# Fitting a nanobody to a helix and strand on a DUF1033 protein

The site on this DUF1033 family protein from Bacillales posed a problem of mixed chemistry. A helix presented aromatic and aliphatic side chains among charges of both signs, beside a largely polar strand. A binder had to cover the nonpolar surface while leaving the polar groups with partners or access to water.

Target sequence: MYEVIYMKADYEPWWMFEGWEEKVRHRQSFDNSEEATDYFERLLHEFRGKYENEAVKKEVFYAFWTEREKVFCEGCDEDLQVYHGIMLLLQKEGGY

Starting nanobody (VHH): EVQLVESGGGLVQAGGSLRLSCVASGISSSLDVMAWYRQPPGNERDWVATIFYLGTYLADSVKGRFTVSRDNAKNTLYLQMNSLEPEDTATYYCWDIFLDIWGQGTLVTVSS

Structure prediction before any mutation:
């Protein structure tokens, strides 16, 4: 099963820190890898039209952001950069 | 300020059909990517469908039974649900990915 995941967090999606699953905003599951890849690339296209900053890791982790979008971190007592993360993952039993 | 309002839910017998609407209120042309989700009683929200400006994608569990469409002139997203089954019972939500907002939901109950 392939999943396309949109998450919104104060870190890039490739870190996958503990609790990252709670940052997921949108999740789509596909049995077919071609359909999943098509969906993924379509979503990337839309985000490129909205956000000026982009970074990629391992071809399947994308981060999008705009400098002005920050979130206050009470534990840090500072504002952190918000990242819109889009990932293509192969879902396996117990993980990927 | 934009709000999403779902409507069209109700009680329907298995095999029946319903059409849900999601109306965006407010001044916005940023409804480029919209989605339907559903939350069965006691469960998490599950993805149902996504519509891009060009193209639609459906969850495997609803392919062939559900269709998504939009009317940009009315800022309205539709979900046409056919051949309804009891497992389709849920509160249905629309969601705008870029505004990151949800509607209040509309309850669909499918009786056997």

All structures and mutation effects were inferred from computational predictions, not measured. Residues are numbered sequentially along each chain, not by an antibody scheme. Every mutation was in the binder, and each candidate was compared with its parent, the best design up to that point.

## 1. Positions 33 and 54

Mutating valine 33 to leucine and leucine 54 to glutamate weakened the modelled interaction. In CDR1, Val33 had rested against target Glu46, whereas leucine only grazed target His26, Tyr39 and Leu43. Glu54 in CDR2 formed a salt bridge with target Arg42, but the binder shifted, separating its Asp32 from target Lys50 and its Tyr37 from target His26. Those losses may have outweighed the new ion pair.

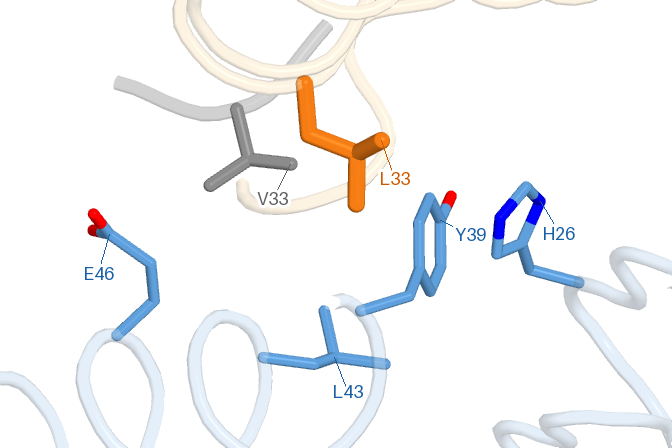
Valine 33 to leucine, with the old side chain gray, the new one orange, and target His26, Tyr39, Leu43 and Glu46 blue. Here and below, any dashes link polar atoms that lie close in one sampled model; the discussion ignores those that don't recur across predictions.

## 2. Positions 54 and 58

Leucine 54 to glutamate, paired with leucine 58 to tyrosine, outperformed the parent in silico. Position 54 kept its backbone hydrogen bond with target Arg42, and Tyr58, also in CDR2, brushed target Glu35 where leucine had lacked a consistent partner. Binder Ile97 traded target Tyr6 for Leu43, while binder Tyr37 lost target His26. Neither mutation could be credited alone, and both were carried forward.

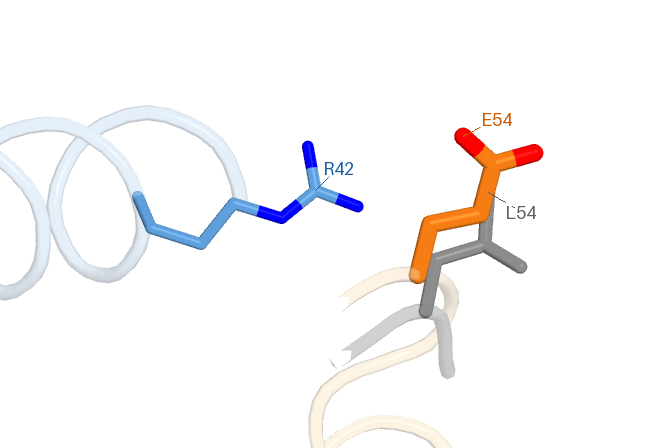
Leucine 54 to glutamate beside target Arg42.

## 3. Positions 52 and 57

Phenylalanine 52 to tyrosine with tyrosine 57 to leucine was computed to be highly unfavorable. In the parent, these CDR2 rings covered the target helix: Phe52 lay against its Tyr39, Arg42, Leu43 and Glu46, and Tyr57 against its Asp38 and Tyr39. The candidate could not be placed reliably, so the damage could not be traced to particular contacts.

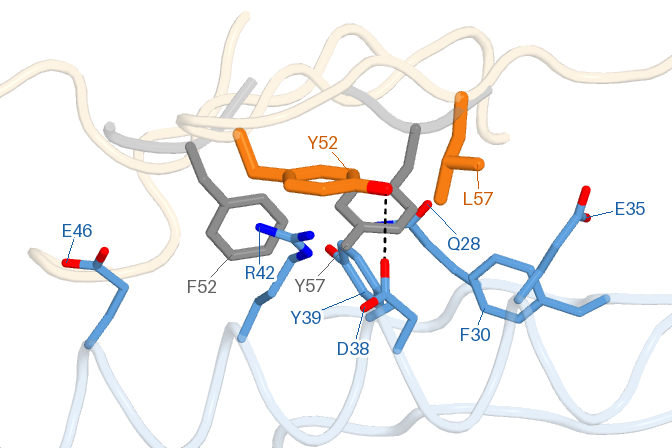
Phenylalanine 52 to tyrosine and tyrosine 57 to leucine, with target residues including Asp38, Tyr39, Arg42 and Glu46.

## 4. Position 33

With valine 33 mutated to phenylalanine, the modelled interaction became much weaker. Valine had fitted against target Glu46, but no dependable arrangement emerged for the larger ring. Together with the earlier leucine candidate, this suggested limited room here.

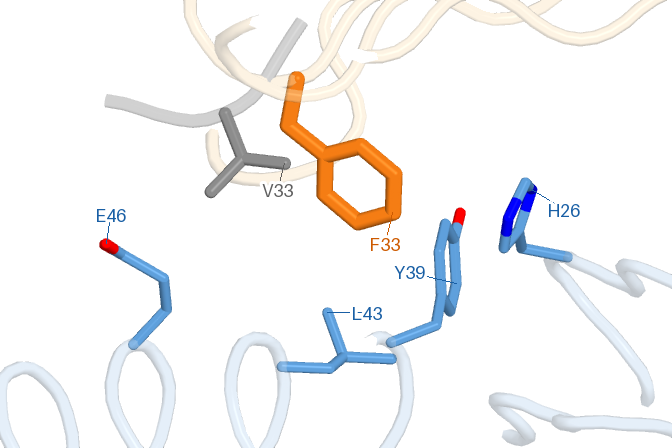
Valine 33 to phenylalanine among target His26, Tyr39, Leu43 and Glu46.

## 5. Position 57

The mutation of tyrosine 57 to valine underperformed in silico. Valine lay against target Tyr39 and Arg42 but gave up tyrosine's packing and hydrogen bond with target Asp38. A short hydrocarbon apparently did only part of the job of a ring tipped with a hydroxyl.

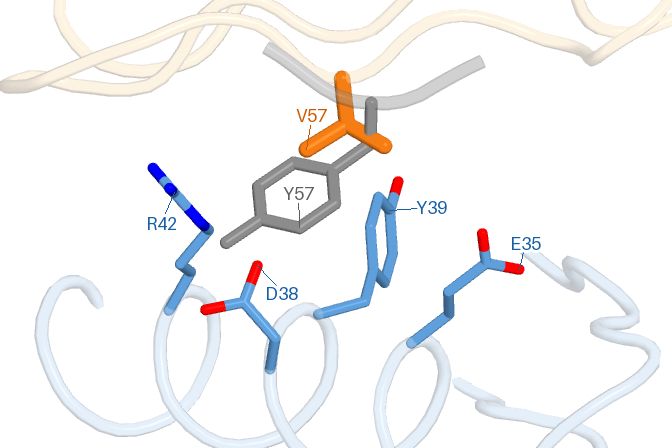
Tyrosine 57 to valine, with target Glu35, Asp38, Tyr39 and Arg42.

## 6. Positions 57 and 58

Tyrosine 57 to arginine and tyrosine 58 to lysine were together computed to be unfavorable. Arg57 made a salt bridge with target Asp38 and stayed against Tyr39, but also brought positive charge near target Arg42, which may have offset the attraction. Lys58 lost the light contact with target Glu35, and its share of the outcome was not isolated.

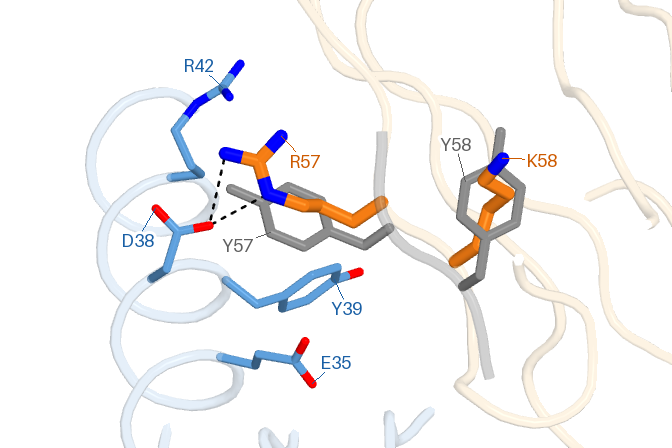
Tyrosine 57 to arginine and tyrosine 58 to lysine, with target Glu35, Asp38, Tyr39 and Arg42.

## 7. Position 57

Changing tyrosine 57 to asparagine gave a weaker modelled interaction. The amide preserved a hydrogen bond to target Asp38 and contact with Tyr39, but no longer packed against Asp38. The hydrogen bond therefore seemed insufficient without the ring's broad surface.

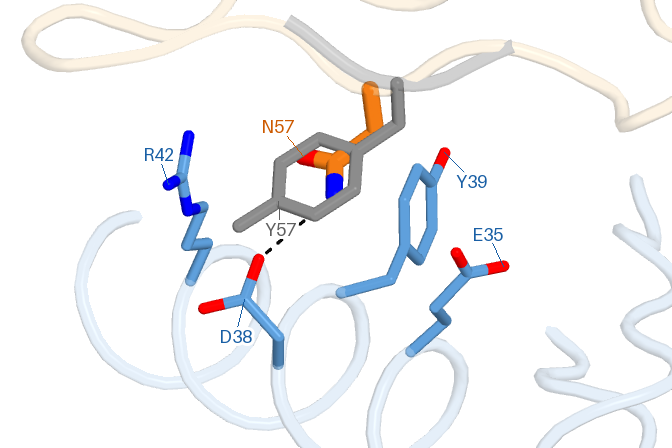
Tyrosine 57 to asparagine near target Glu35, Asp38, Tyr39 and Arg42.

## 8. Position 95

Mutating tryptophan 95 to serine in CDR3 made the modelled interaction stronger. Tryptophan had packed against target His26 and hydrogen-bonded to it, while serine scarcely reached it. However, framework Tyr37 of the binder regained its hydrogen bond to His26, and binder Asp60 settled against target Asp31, although binder Ile97 left target Leu43. Removing bulk may have let the framework sit better along the strand. This candidate became the parent.

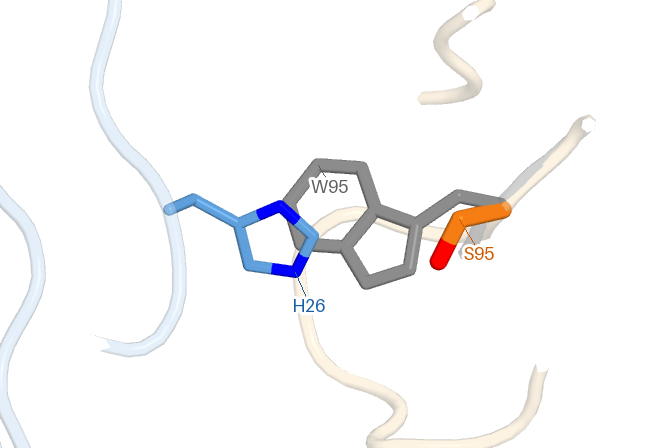
Tryptophan 95 to serine beside target His26.

## 9. Position 32

Aspartate 32 to tryptophan, in CDR1, underperformed the new parent in silico. It removed a negative charge close to target Glu46, but the indole found no lasting partner. Binder Tyr37 and Ser95 gained hydrogen bonds to the target's Arg27 backbone and His26, respectively, so the contacts did not explain the decline.

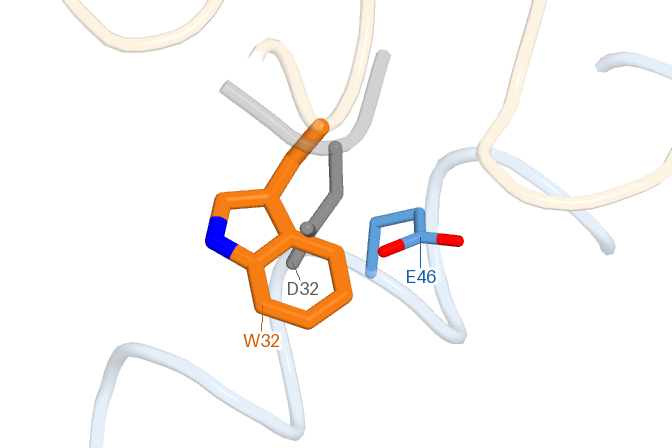
Aspartate 32 to tryptophan, with target Glu46.

## 10. Position 57

The change of tyrosine 57 to glutamine was computed to be strongly unfavorable. Glutamine stayed against target Tyr39 but hydrogen-bonded to the backbone of target Glu35 and Tyr39 instead of to Asp38. Binder Tyr37 lost its bonds to target His26 and Gln28, and binder Phe52 came away from target Glu46, suggesting a disturbance that spread across the interface.

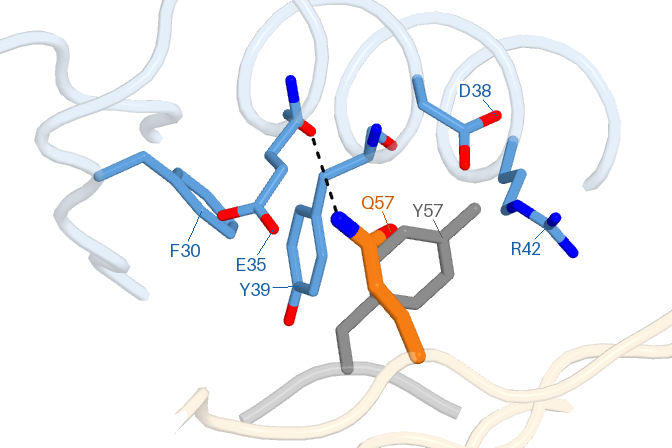
Tyrosine 57 to glutamine, with target Phe30, Glu35, Asp38, Tyr39 and Arg42.

## 11. Position 57

Tyrosine 57 to threonine underperformed by a wide margin in silico. The prediction yielded no trustworthy binding geometry. Threonine retains a hydroxyl, but its short, branched side chain probably could not span target Asp38 and Tyr39 as tyrosine had.

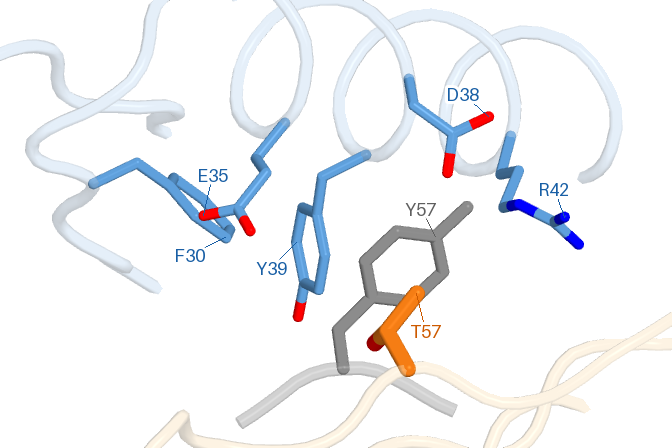
Tyrosine 57 to threonine, with target Phe30, Glu35, Asp38, Tyr39 and Arg42.

## 12. Position 54

When glutamate 54 was mutated to tryptophan, the modelled interaction weakened. The backbone hydrogen bond with target Arg42 gave way to glancing contacts with Arg42 and Glu46. Both leucine and glutamate had supported that bond, so the bulky indole may have displaced the loop while offering little packing in return.

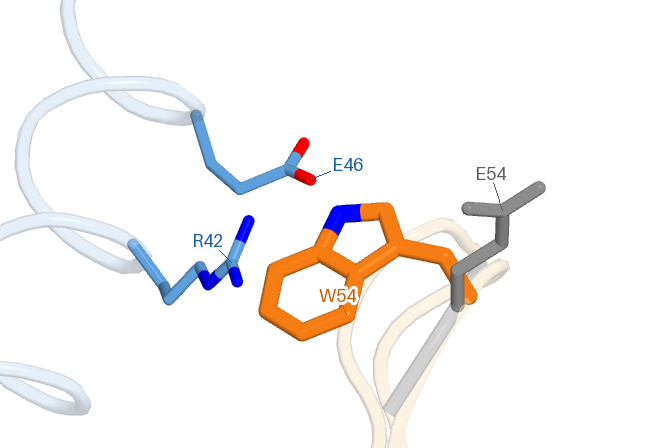
Glutamate 54 to tryptophan near target Arg42 and Glu46.

## 13. Positions 52 and 97

Combining phenylalanine 52 to tyrosine with isoleucine 97 to glutamine was computed to be very unfavorable. In the parent, Phe52 had sat on the target helix and Ile97 of CDR3 against target His26, but the candidate's placement was uncertain. Both candidates bearing Tyr52 had now fared badly, casting suspicion on the added hydroxyl, though neither isolated it.

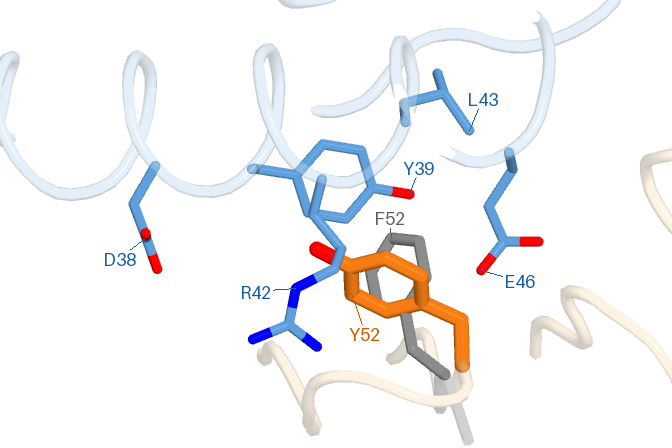
Phenylalanine 52 to tyrosine, overlaid on the parent's pose, with target Asp38, Tyr39, Arg42, Leu43 and Glu46.

## 14. Position 50

Threonine 50 to isoleucine, in CDR2, left the modelled interaction far weaker. Threonine had both touched and hydrogen-bonded to target Tyr39, and the mutant had no well-defined docking. Isoleucine is larger and lacks the hydroxyl, so crowding, the missing bond or both could have been responsible.

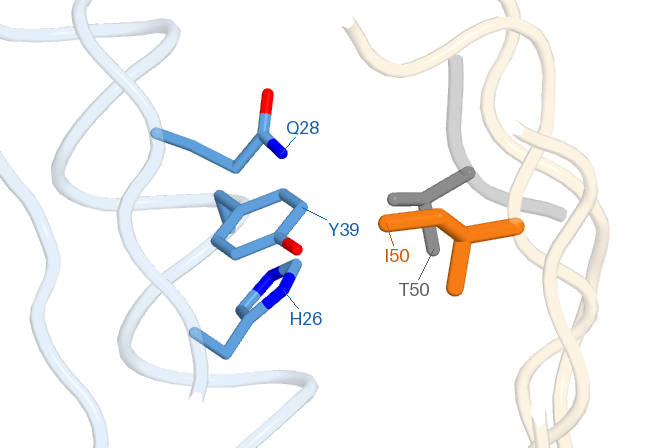
Threonine 50 to isoleucine, with target His26, Gln28 and Tyr39.

## 15. Positions 30 and 58

Serine 30 to aspartate with tyrosine 58 to serine roughly matched the parent in silico. Asp30 in CDR1 lost a faint contact with target Lys50, while Ser58 skimmed target Glu35 much as tyrosine had. Both positions appeared peripheral, although opposing effects could have cancelled. The parent was retained.

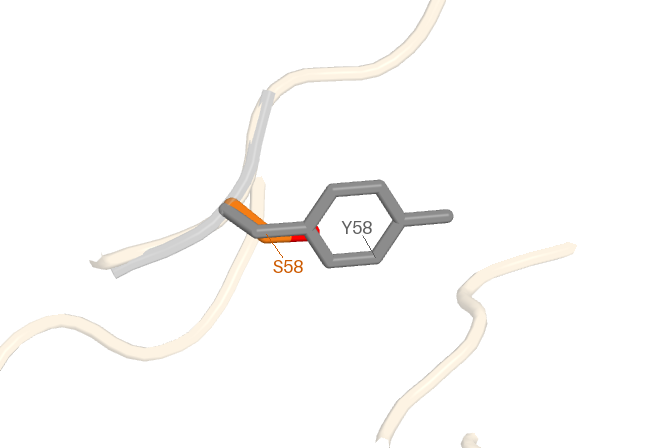
Tyrosine 58 to serine, with no target residue near enough to be drawn.

## 16. Position 57

Mutation of tyrosine 57 to methionine was computed to be unfavorable. The flexible chain lay along target Glu35, Asp38, Tyr39 and Arg42 but could not donate a hydrogen bond to Asp38. Hydrogen bonds from binder Tyr37 to target His26 and from binder Asp60 to the target's Asp31 backbone also disappeared. Packing alone seemed an incomplete substitute for tyrosine.

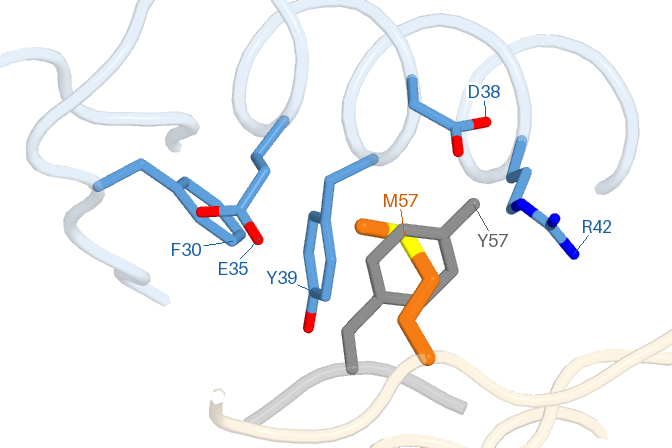
Tyrosine 57 to methionine, with target Phe30, Glu35, Asp38, Tyr39 and Arg42.

## 17. Position 52

Phenylalanine 52 to glutamate underperformed severely in silico, and no credible complex was predicted. Although target Arg42 offered a possible ionic partner, the ring had also covered target Tyr39, Leu43 and Glu46. A carboxylate there would probably have to shed water against nonpolar surface while facing another acid.

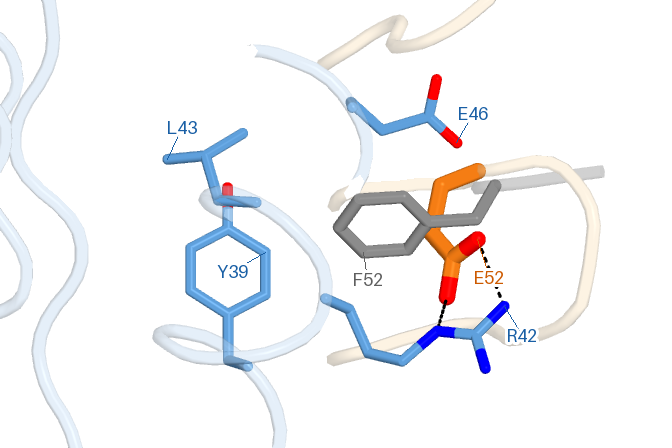
Phenylalanine 52 to glutamate, with target Tyr39, Arg42, Leu43 and Glu46.

## 18. Position 95

Changing serine 95 to arginine greatly weakened the modelled interaction. Arginine packed against target His26, which serine had only grazed, and hydrogen-bonded to the backbone of target Arg25, close to that residue's positive charge. Binder Tyr37 lost its hydrogen bond to His26, and binder Trp102 lost its packing there. Repulsion and crowding were both plausible causes.

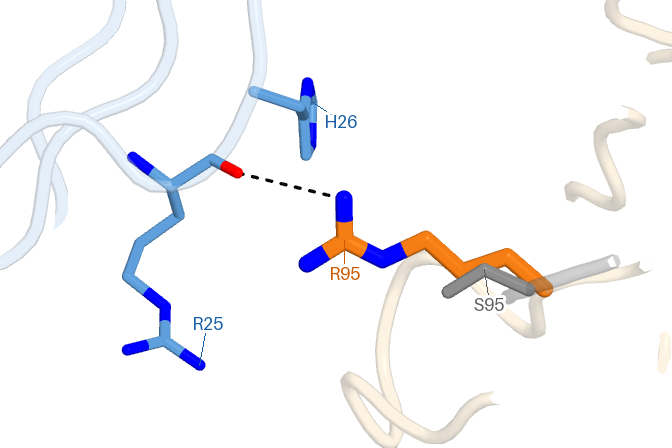
Serine 95 to arginine beside target Arg25 and His26.

## The resulting design and what the target favored

Candidate 8 was the best overall, carrying leucine 54 to glutamate, leucine 58 to tyrosine and tryptophan 95 to serine. It far outperformed the starting nanobody in silico, and its interface was predicted with moderate confidence.

Final sequence: EVQLVESGGGLVQAGGSLRLSCVASGISSSLDVMAWYRQPPGNERDWVATIFYEGTYYADSVKGRFTVSRDNAKNTLYLQMNSLEPEDTATYYCSDIFLDIWGQGTLVTVSS

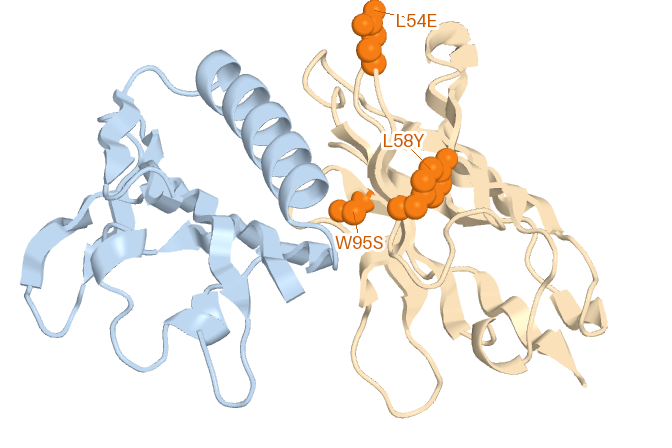
The whole final complex, with the target pale blue, the binder pale orange and side chains that differ from the start as orange spheres.

Along the target helix, the predictions favored three CDR2 side chains gathered around target Tyr39: a small hydrogen-bonding threonine at 50, a nonpolar phenylalanine ring at 52, and a tyrosine at 57 that supplied both packing and a hydrogen bond to target Asp38. No replacement tried at 57 matched it. They also favored a compact valine at binder position 33 and a residue at 54 that preserved the backbone bond with target Arg42. Binder Phe98 covered target Glu46, Phe47 and Lys50, and binder Lys63 paired with target Glu35, but neither was varied.

Along the strand, the predictions favored a small residue at binder position 95, with framework Tyr37, Trp47 and Trp102 between them engaging target His26, Gln28 and Phe30. Binder positions 30 and 58 appeared the most tolerant. The changes to avoid, by these predictions, were large aromatics at 32, 33 or 54, isoleucine at 50, an acid at 52, and arginine at 57 or 95, where it approached one of the target's own arginines.